# Fitting a minibinder to a bacterial DUF4440 domain

The target, a DUF4440 domain-containing protein: MSATSCLVAFLACAHPAIKADNVEIQILDLEHQRQQAQLSGDWQTIAQLNAPDFTEIAGTGLIRTGAQNAEAMRSGVLKFDKVDYSDQEVRLYGNVAIVTGIGHRSGSFGGSAFEQRFRYTRIYARQEGGWRVVFAQTTRIEAPTP

The 91-residue starting binder, our initial lead: MSRRERRERRERRERRKMQKLMERLLKLLDKVEEAKEKSGGKDPPVRSVIELSLYMISYALDFLLDHADQFNDEQREMFDELIRRVRKLQR

Backbone model:
Amino acid sequence: MSATSCLVAFLACAHPAIKADNVEIQILDLEHQRQQAQLSGDWQTIAQLNAPDFTEIAGTGLIRTGAQNAEAMRSGVLKFDKVDYSDQEVRLYGNVAIVTGIGHRSGSFGGSAFEQRFRYTRIYARQEGGWRVVFAQTTRIEAPTP
Amino acid sequence: MSRRERRERRERRERRKMQKLMERLLKLLDKVEEAKEKSGGKDPPVRSVIELSLYMISYALDFLLDHADQFNDEQREMFDELIRRVRKLQR
């Protein structure tokens, strides 16, 4: 067993704050993976990032499922040209992580172009095999008026 | 033609596209409601088509919301009707 492996295990046990920082880094990495998957049309990664019972509350107040979102991407009905998540903050509550941030997305839906700017909340829960998204909600925000 | 006039013409063209999309969504929603009423929505292939159709309508409404400031009164009513009917079917 390498000395590096022993040191990492020791630090994880002795320093809870280092543990929490590692989870925050994991969550932000998952956010980045989602961004890249949306840009590339990788619906399989999106489906894997979501819990089986994932639901989202859309800006209209309607409820949608992760399976339906992945299918819209798989079918080509939903395509993204721009996906940018920024100003992200992560709050950890045991086996739950709450992410908030700003989203800028554009693309096409059913052949119609769109562009959106929104504040979002995405909630991860620790499940067997890792962290998965269990909820999301978006609130539309307007671009600054010149 | 001025830049302002080009912008207004583009916006009018986009409103016409939104009108046609709303009309298509209303027709699709009529078919979804009929299919759900006829079968009860319990047949797995029919249930899958109903759920995907509702999702597609819901997602289209999300994108239409970005243009809500440009809706005339008729389009506002069509949009609100679509929202209400989809919400009812998802219960």

The binder's helix 2 lies across the target's R64, its Q68–A72 helical stretch and its F109 and F114, reaching target R140. Binder helix 3 rests on target T60, L62 and I63. All structures and binding outcomes here come from prediction, not experiment. Mutations are always in the binder, and each variant is built on and compared with the current lead.

## The footprint of helices 2 and 3

L61 only grazes target T60 and L62. Is L61V enhancing, neutral or detrimental for predicted affinity? Detrimental, and no reliable binding pose emerges. Such light contacts don't explain the loss; valine's poorer fit in helices might.

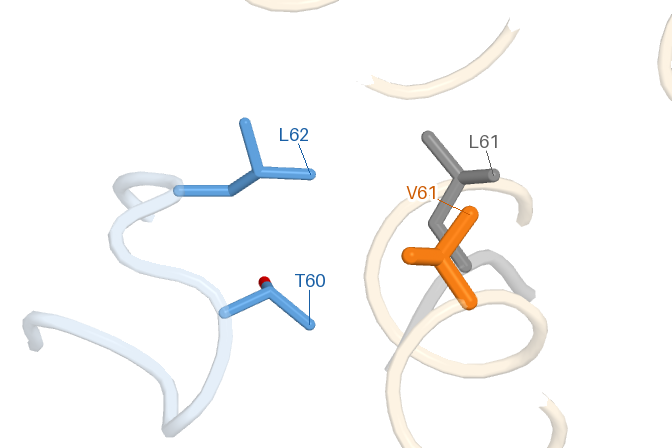
L61V near target T60 and L62, with the old side chain gray, the new one orange and target residues blue. Each close-up shows one of several predicted models, with close polar atoms joined by dashes; the text counts only contacts that most of the models share.

D62 forms a salt bridge with target R64 and hydrogen-bonds to the target's G59 backbone, while F79 brushes target T60. Do D62L and F79P undermine the current lead? Yes, predicted binding falls sharply, leaving no dependable pose. Leucine cannot pair with arginine and proline disrupts helices, so either could be responsible.

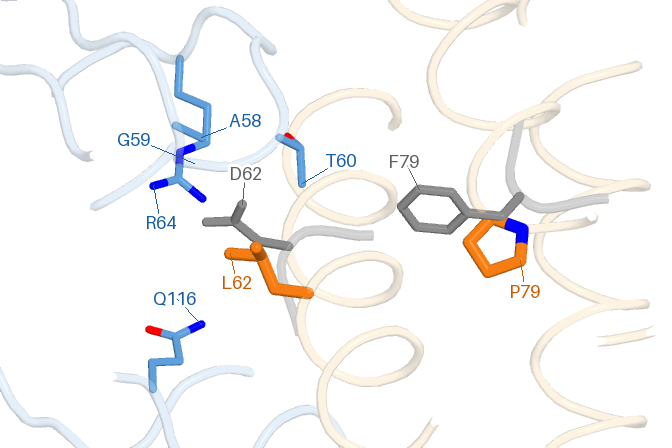
D62L and F79P with target G59, T60 and R64.

E51 makes a backbone hydrogen bond with target Q68. Y55 lies against target R64, Q68, N69 and A72, hydrogen-bonding to N69, and Y59 against target R64, L78 and F109. Would a variant with E51M, Y55F and Y59G bind better or worse? Worse, by prediction, and its placement is uncertain. Glycine may leave a gap and loosen the helix, though its effect isn't isolated.

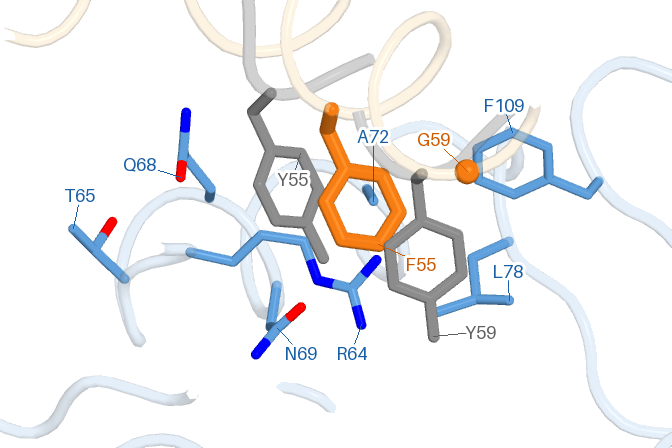
Y55F and Y59G with target R64, N69, L78 and F109.

I83 sits against target T60 and L62, and Q90 hydrogen-bonds to the target's I63 backbone. Would you regret ordering I83S with Q90R? Probably; predicted binding is much worse, with no credible pose. Serine gives up hydrophobic bulk, and arginine may not suit the backbone bond.

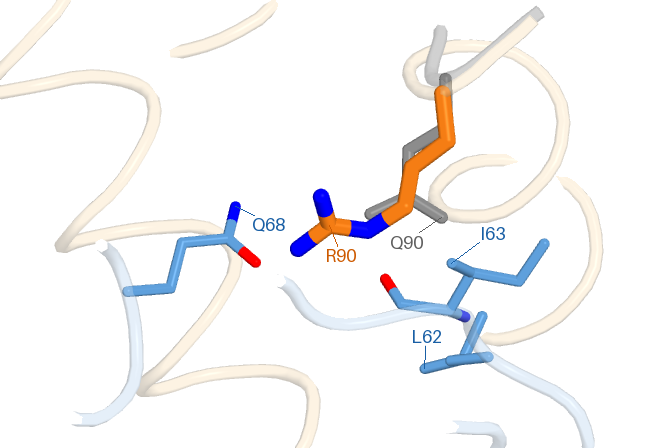
Q90R near target L62, I63 and Q68.

L52 touches target E71, next to E51's bond with target Q68. Would you expect E51H and L52H to destabilise the complex? Yes, it is predicted to weaken. Neither histidine holds a steady contact, and Y55 loses its bond to target N69. A new bond from D66 to target Q116 apparently cannot compensate.

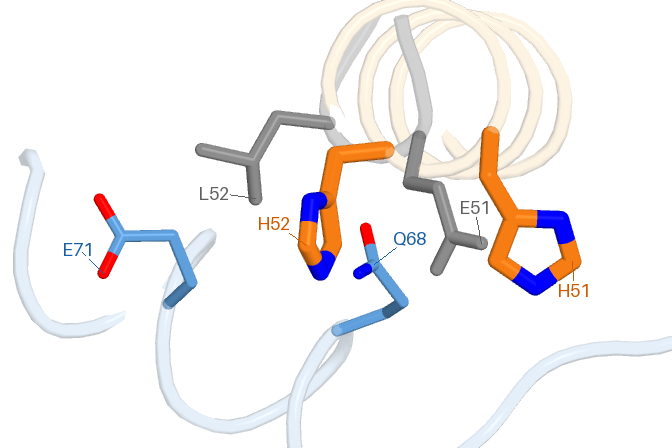
E51H and L52H near target Q68 and E71.

R87 skims target T60 and L62. How would you classify R87E? Neutral for predicted affinity, so it isn't kept. The glutamate settles against target L62 and Y59 gains contact with target F114, but charge at 87 seems to matter little.

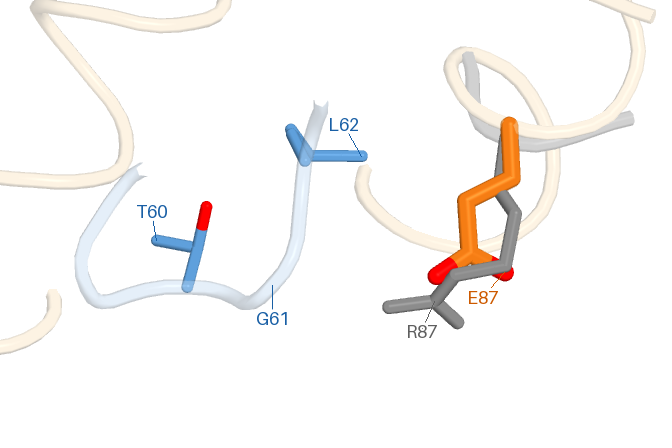
R87E beside target T60, G61 and L62.

F63 nestles against target F109 and F114, while L61 lies at the fringe of target T60 and L62. Do L61Y and F63Y undermine the current lead? Yes, severely, in the prediction, and no trustworthy pose remains. A hydroxyl may be unwelcome in the aromatic patch, or the ring at 61 may crowd its surroundings.

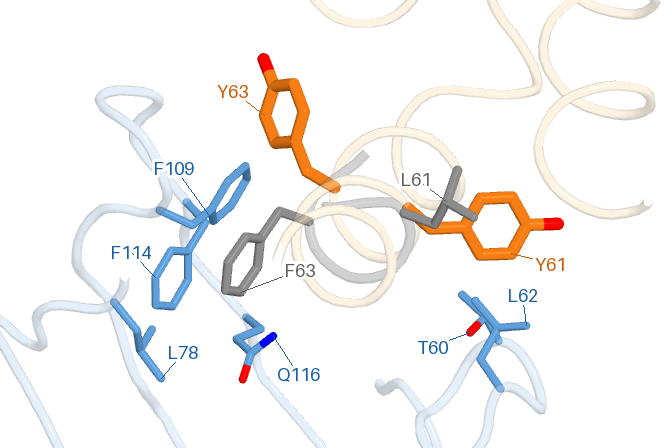
L61Y and F63Y with target T60, L62, F109 and F114.

## Helix 2 along the target's helix and aromatic patch

M56 touches target V77, and E51 has its backbone bond with target Q68. Are E51M and M56V predicted to bind better or worse? Better, and this variant becomes the current lead. M51 keeps the bond and leans on target A67 and Q68, while V56 just reaches target V77 and F109. L52 gains target V77 and Y55 gains target L78. Added nonpolar contact may be the benefit, though neither mutation can be credited alone.

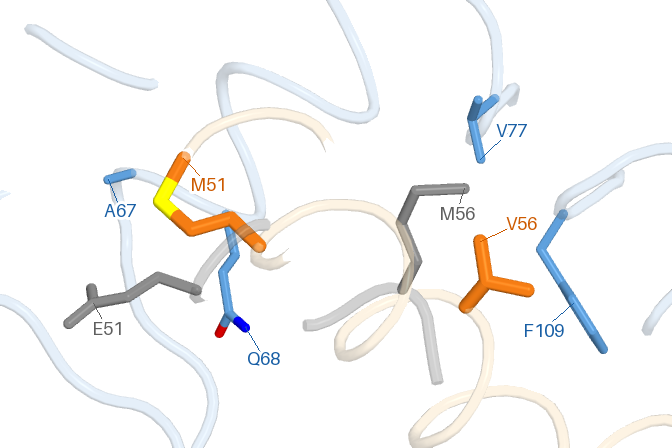
E51M and M56V with target A67, Q68, V77 and F109.

M51 now lies on target A67 and Q68, and D62 still pairs with target R64. Would you regret M51I with D62V? Probably; modelled binding drops steeply and the pose becomes unreliable. The salt bridge is again removed, and two β-branched residues may also strain the helix.

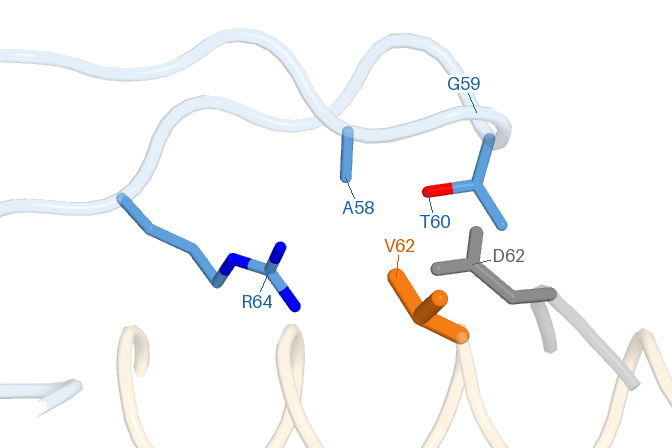
D62V near target G59, T60 and R64.

Y55 covers target R64, Q68, N69, A72 and L78, with a hydrogen bond to N69. Would Y55V destabilise the complex? No, it is predicted to stabilise it, and the mutation is kept. V55 touches only target Q68 and M51 loses its backbone bond, but Y59 takes over the bond to target N69. Despite its many contacts, the ring at 55 may have hindered close seating.

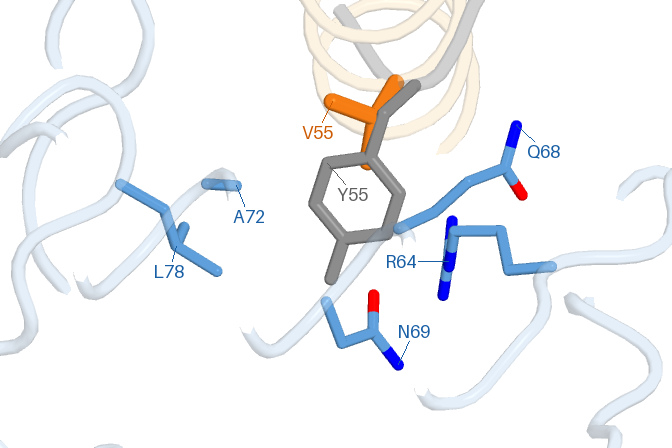
Y55V with target R64, Q68, N69, A72 and L78.

V55 contacts target Q68, Y59 contacts target R64, N69, L78 and F109, and S2 has no lasting partner. Are S2P, V55G and Y59V together enhancing, neutral or detrimental? Enhancing, by prediction, and all three carry forward. P2 stays off the interface, G55 hardly touches it, and V59 meets target R64, A72 and F109. M51 regains its backbone bond, while L52 shifts from target A72 to A67 and V56 reaches target E71. Smaller side chains plausibly let the helices nest together.

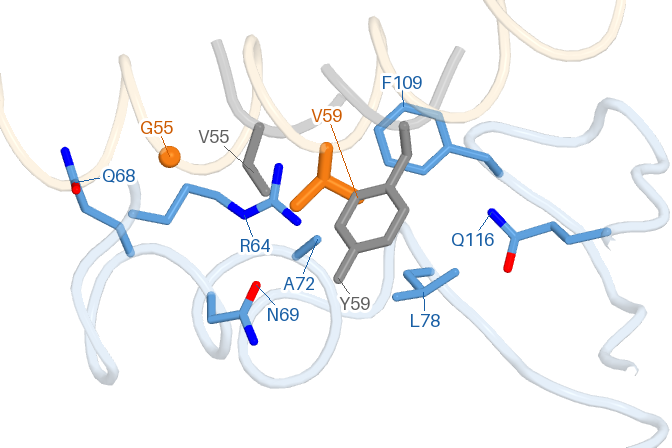
V55G and Y59V with target R64, Q68, A72 and F109.

A60 rests on target F109, and K17 brushes target S112. Do K17R and A60K undermine the current lead? Yes, predicted binding is far weaker. R17 finds no steady partner. K60 still touches target F109, but V56 loses target E71 and F63 loses target L78. A long, charged side chain may wedge this hydrophobic contact open.

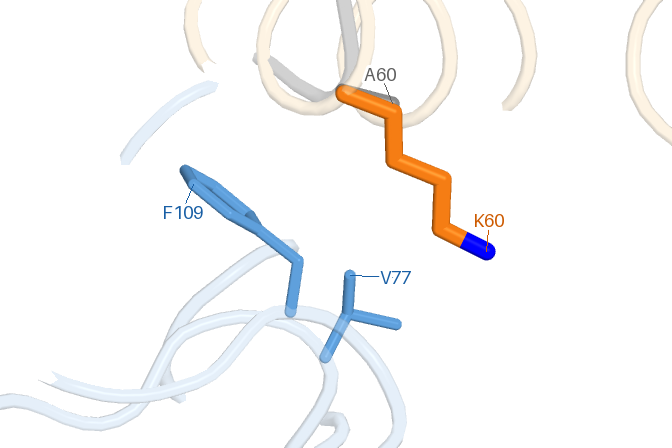
A60K near target V77 and F109.

F63 contacts target L78, F109, F114 and Q116, while D66 touches target Q116 and forms a salt bridge with target R140. Would F63I with D66G bind better or worse? Better, as computed, making this the current lead. I63 retains both target phenylalanines and G66 barely reaches target R140. V59 loses target F109, and D62 sits near the like-charged target E56. These contacts don't explain the gain, though reduced bulk may help.

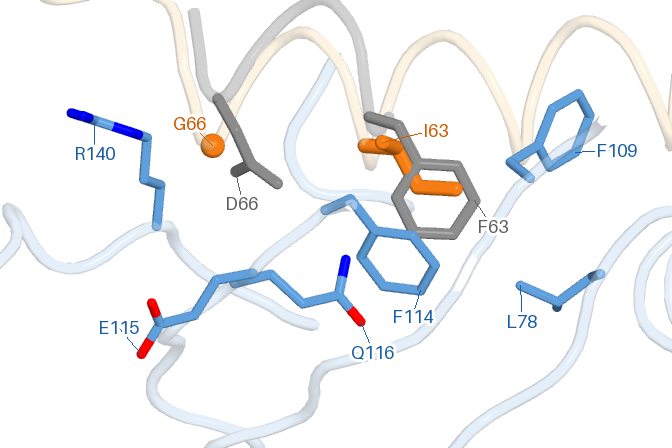
F63I and D66G with target F109, F114, Q116 and R140.

## The rim and the charged contacts

R7 and A68 make no steady target contact, and R87 grazes target T60, G61 and L62. Would you regret R7E, A68I and R87S? Not really; predicted binding is about the same, and the current lead stays. E7 remains free, I68 skims target R140 and S87 skims target L62, suggesting peripheral roles.

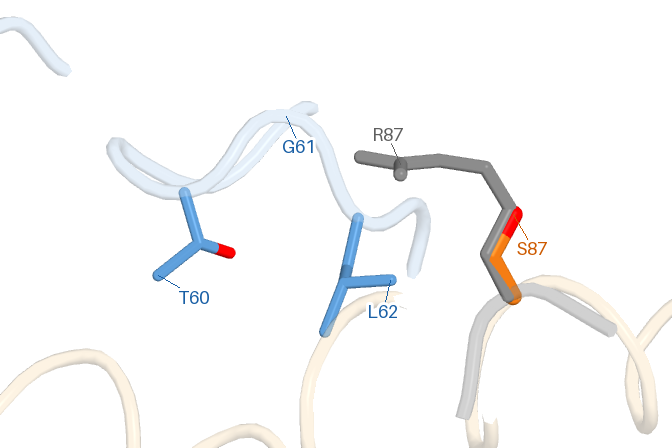
R87S beside target T60, G61 and L62.

L21 touches target F109, D69 pairs with target R140 near the like-charged target E142, and R10 has no stable partner. Would R10E, L21E and D69E destabilise the complex? No, predicted stability holds, but they aren't adopted. E69 preserves both charge interactions, E21 barely meets target F109, and E10 stays unengaged. V59 trades target A72 for F109, and M51 loses its packing against target Q68. The small changes may cancel.

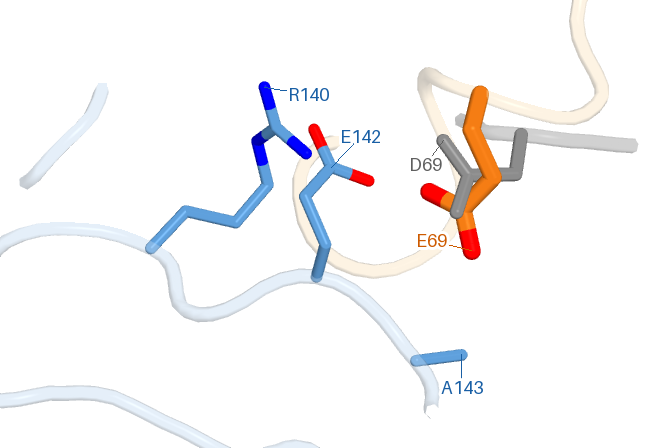
D69E near target R140 and E142.

D62 bridges to target R64 while lying close to the negative target E56. How would you classify D62Y? Detrimental to predicted affinity, so aspartate stays. Tyrosine contacts target G59, T60 and T138, hydrogen-bonding to T138, but the R64 bridge goes, as does D69's with target R140. The charge pairs seem worth more than the added packing.

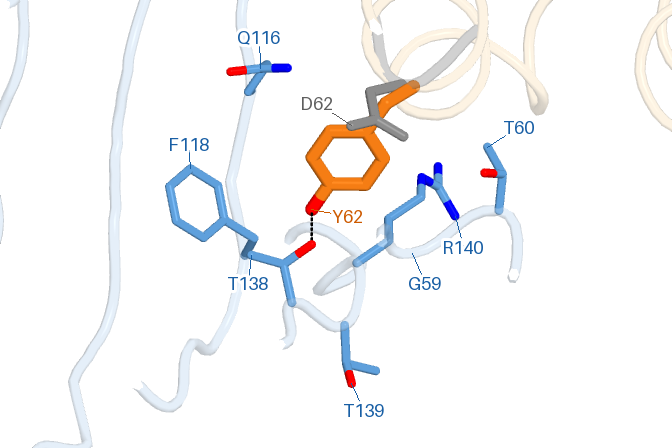
D62Y with target G59, T60, T138 and R140.

Neither E34 nor A68 steadily touches the target. Do E34R and A68I undermine the current lead? No, the variant keeps pace in the prediction without replacing it. R34 stays clear and I68 lies against target R140, apparently adding little.

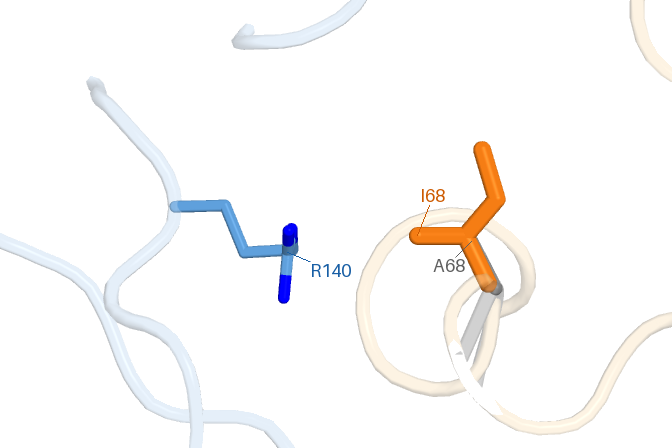
A68I beside target R140.

S48 has no persistent target contact. Would S48A bind better or worse? Neither; predicted binding is about level, and serine stays. Alanine makes no contact either, which likely explains the indifference.

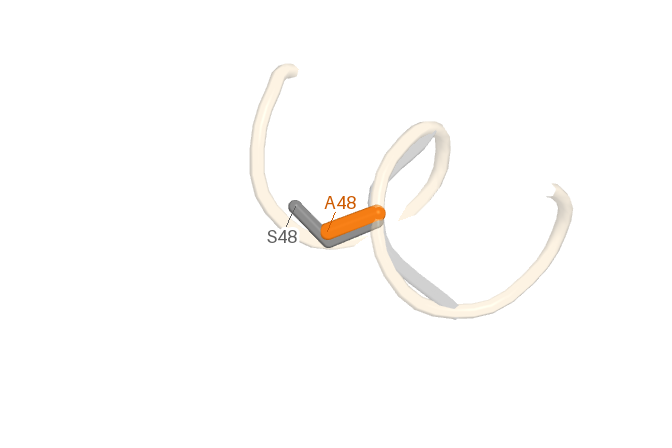
S48A, with no target residue close enough to draw.

## The whole interface

The best design carries S2P, E51M, Y55G, M56V, Y59V, F63I and D66G. It is predicted to bind far better than the start, with a confidently modelled interface.

Its sequence: MPRRERRERRERRERRKMQKLMERLLKLLDKVEEAKEKSGGKDPPVRSVIMLSLGVISVALDILLGHADQFNDEQREMFDELIRRVRKLQR

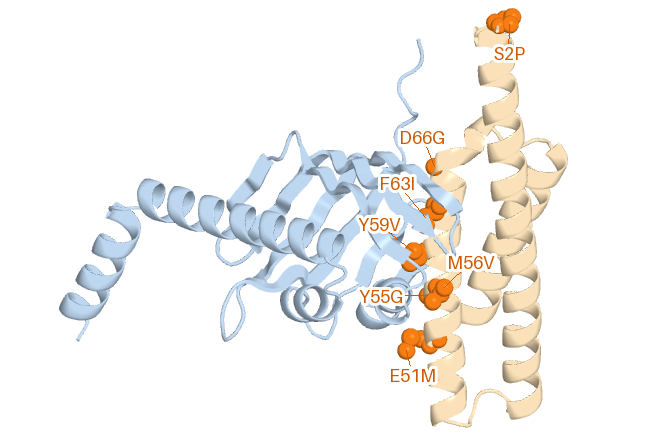
The final complex, with the target pale blue, the binder pale orange and side chains that differ from the start as orange spheres.

The predictions favor a compact, mostly nonpolar face on binder helix 2. M51, L52, V56 and V59 line the target's A67–A72 stretch, with a small residue at 55, while A60 and I63 meet the target's F109/F114 patch. Only at 55 is the benefit of shrinking shown by a single mutation.

Polar contacts flank this face. Aspartate at 62 pairs with target R64, which S58 also hydrogen-bonds, and every variant replacing it has weaker predicted binding. An acid at 69 pairs with target R140, and H67 bonds to the target's E115 backbone. On helix 3, hydrophobic I83 and V86 cover target L62, and Q90 bonds to the target's I63 backbone.

The predictions argue against replacing L61 or D62. More tentatively, since these come from combined mutations, they disfavor histidines at 51 and 52, glycine at 59, lysine at 60, tyrosine at 63, proline at 79 and serine at 83 paired with arginine at 90. Binder positions 48, 68 and 87 appear tolerant.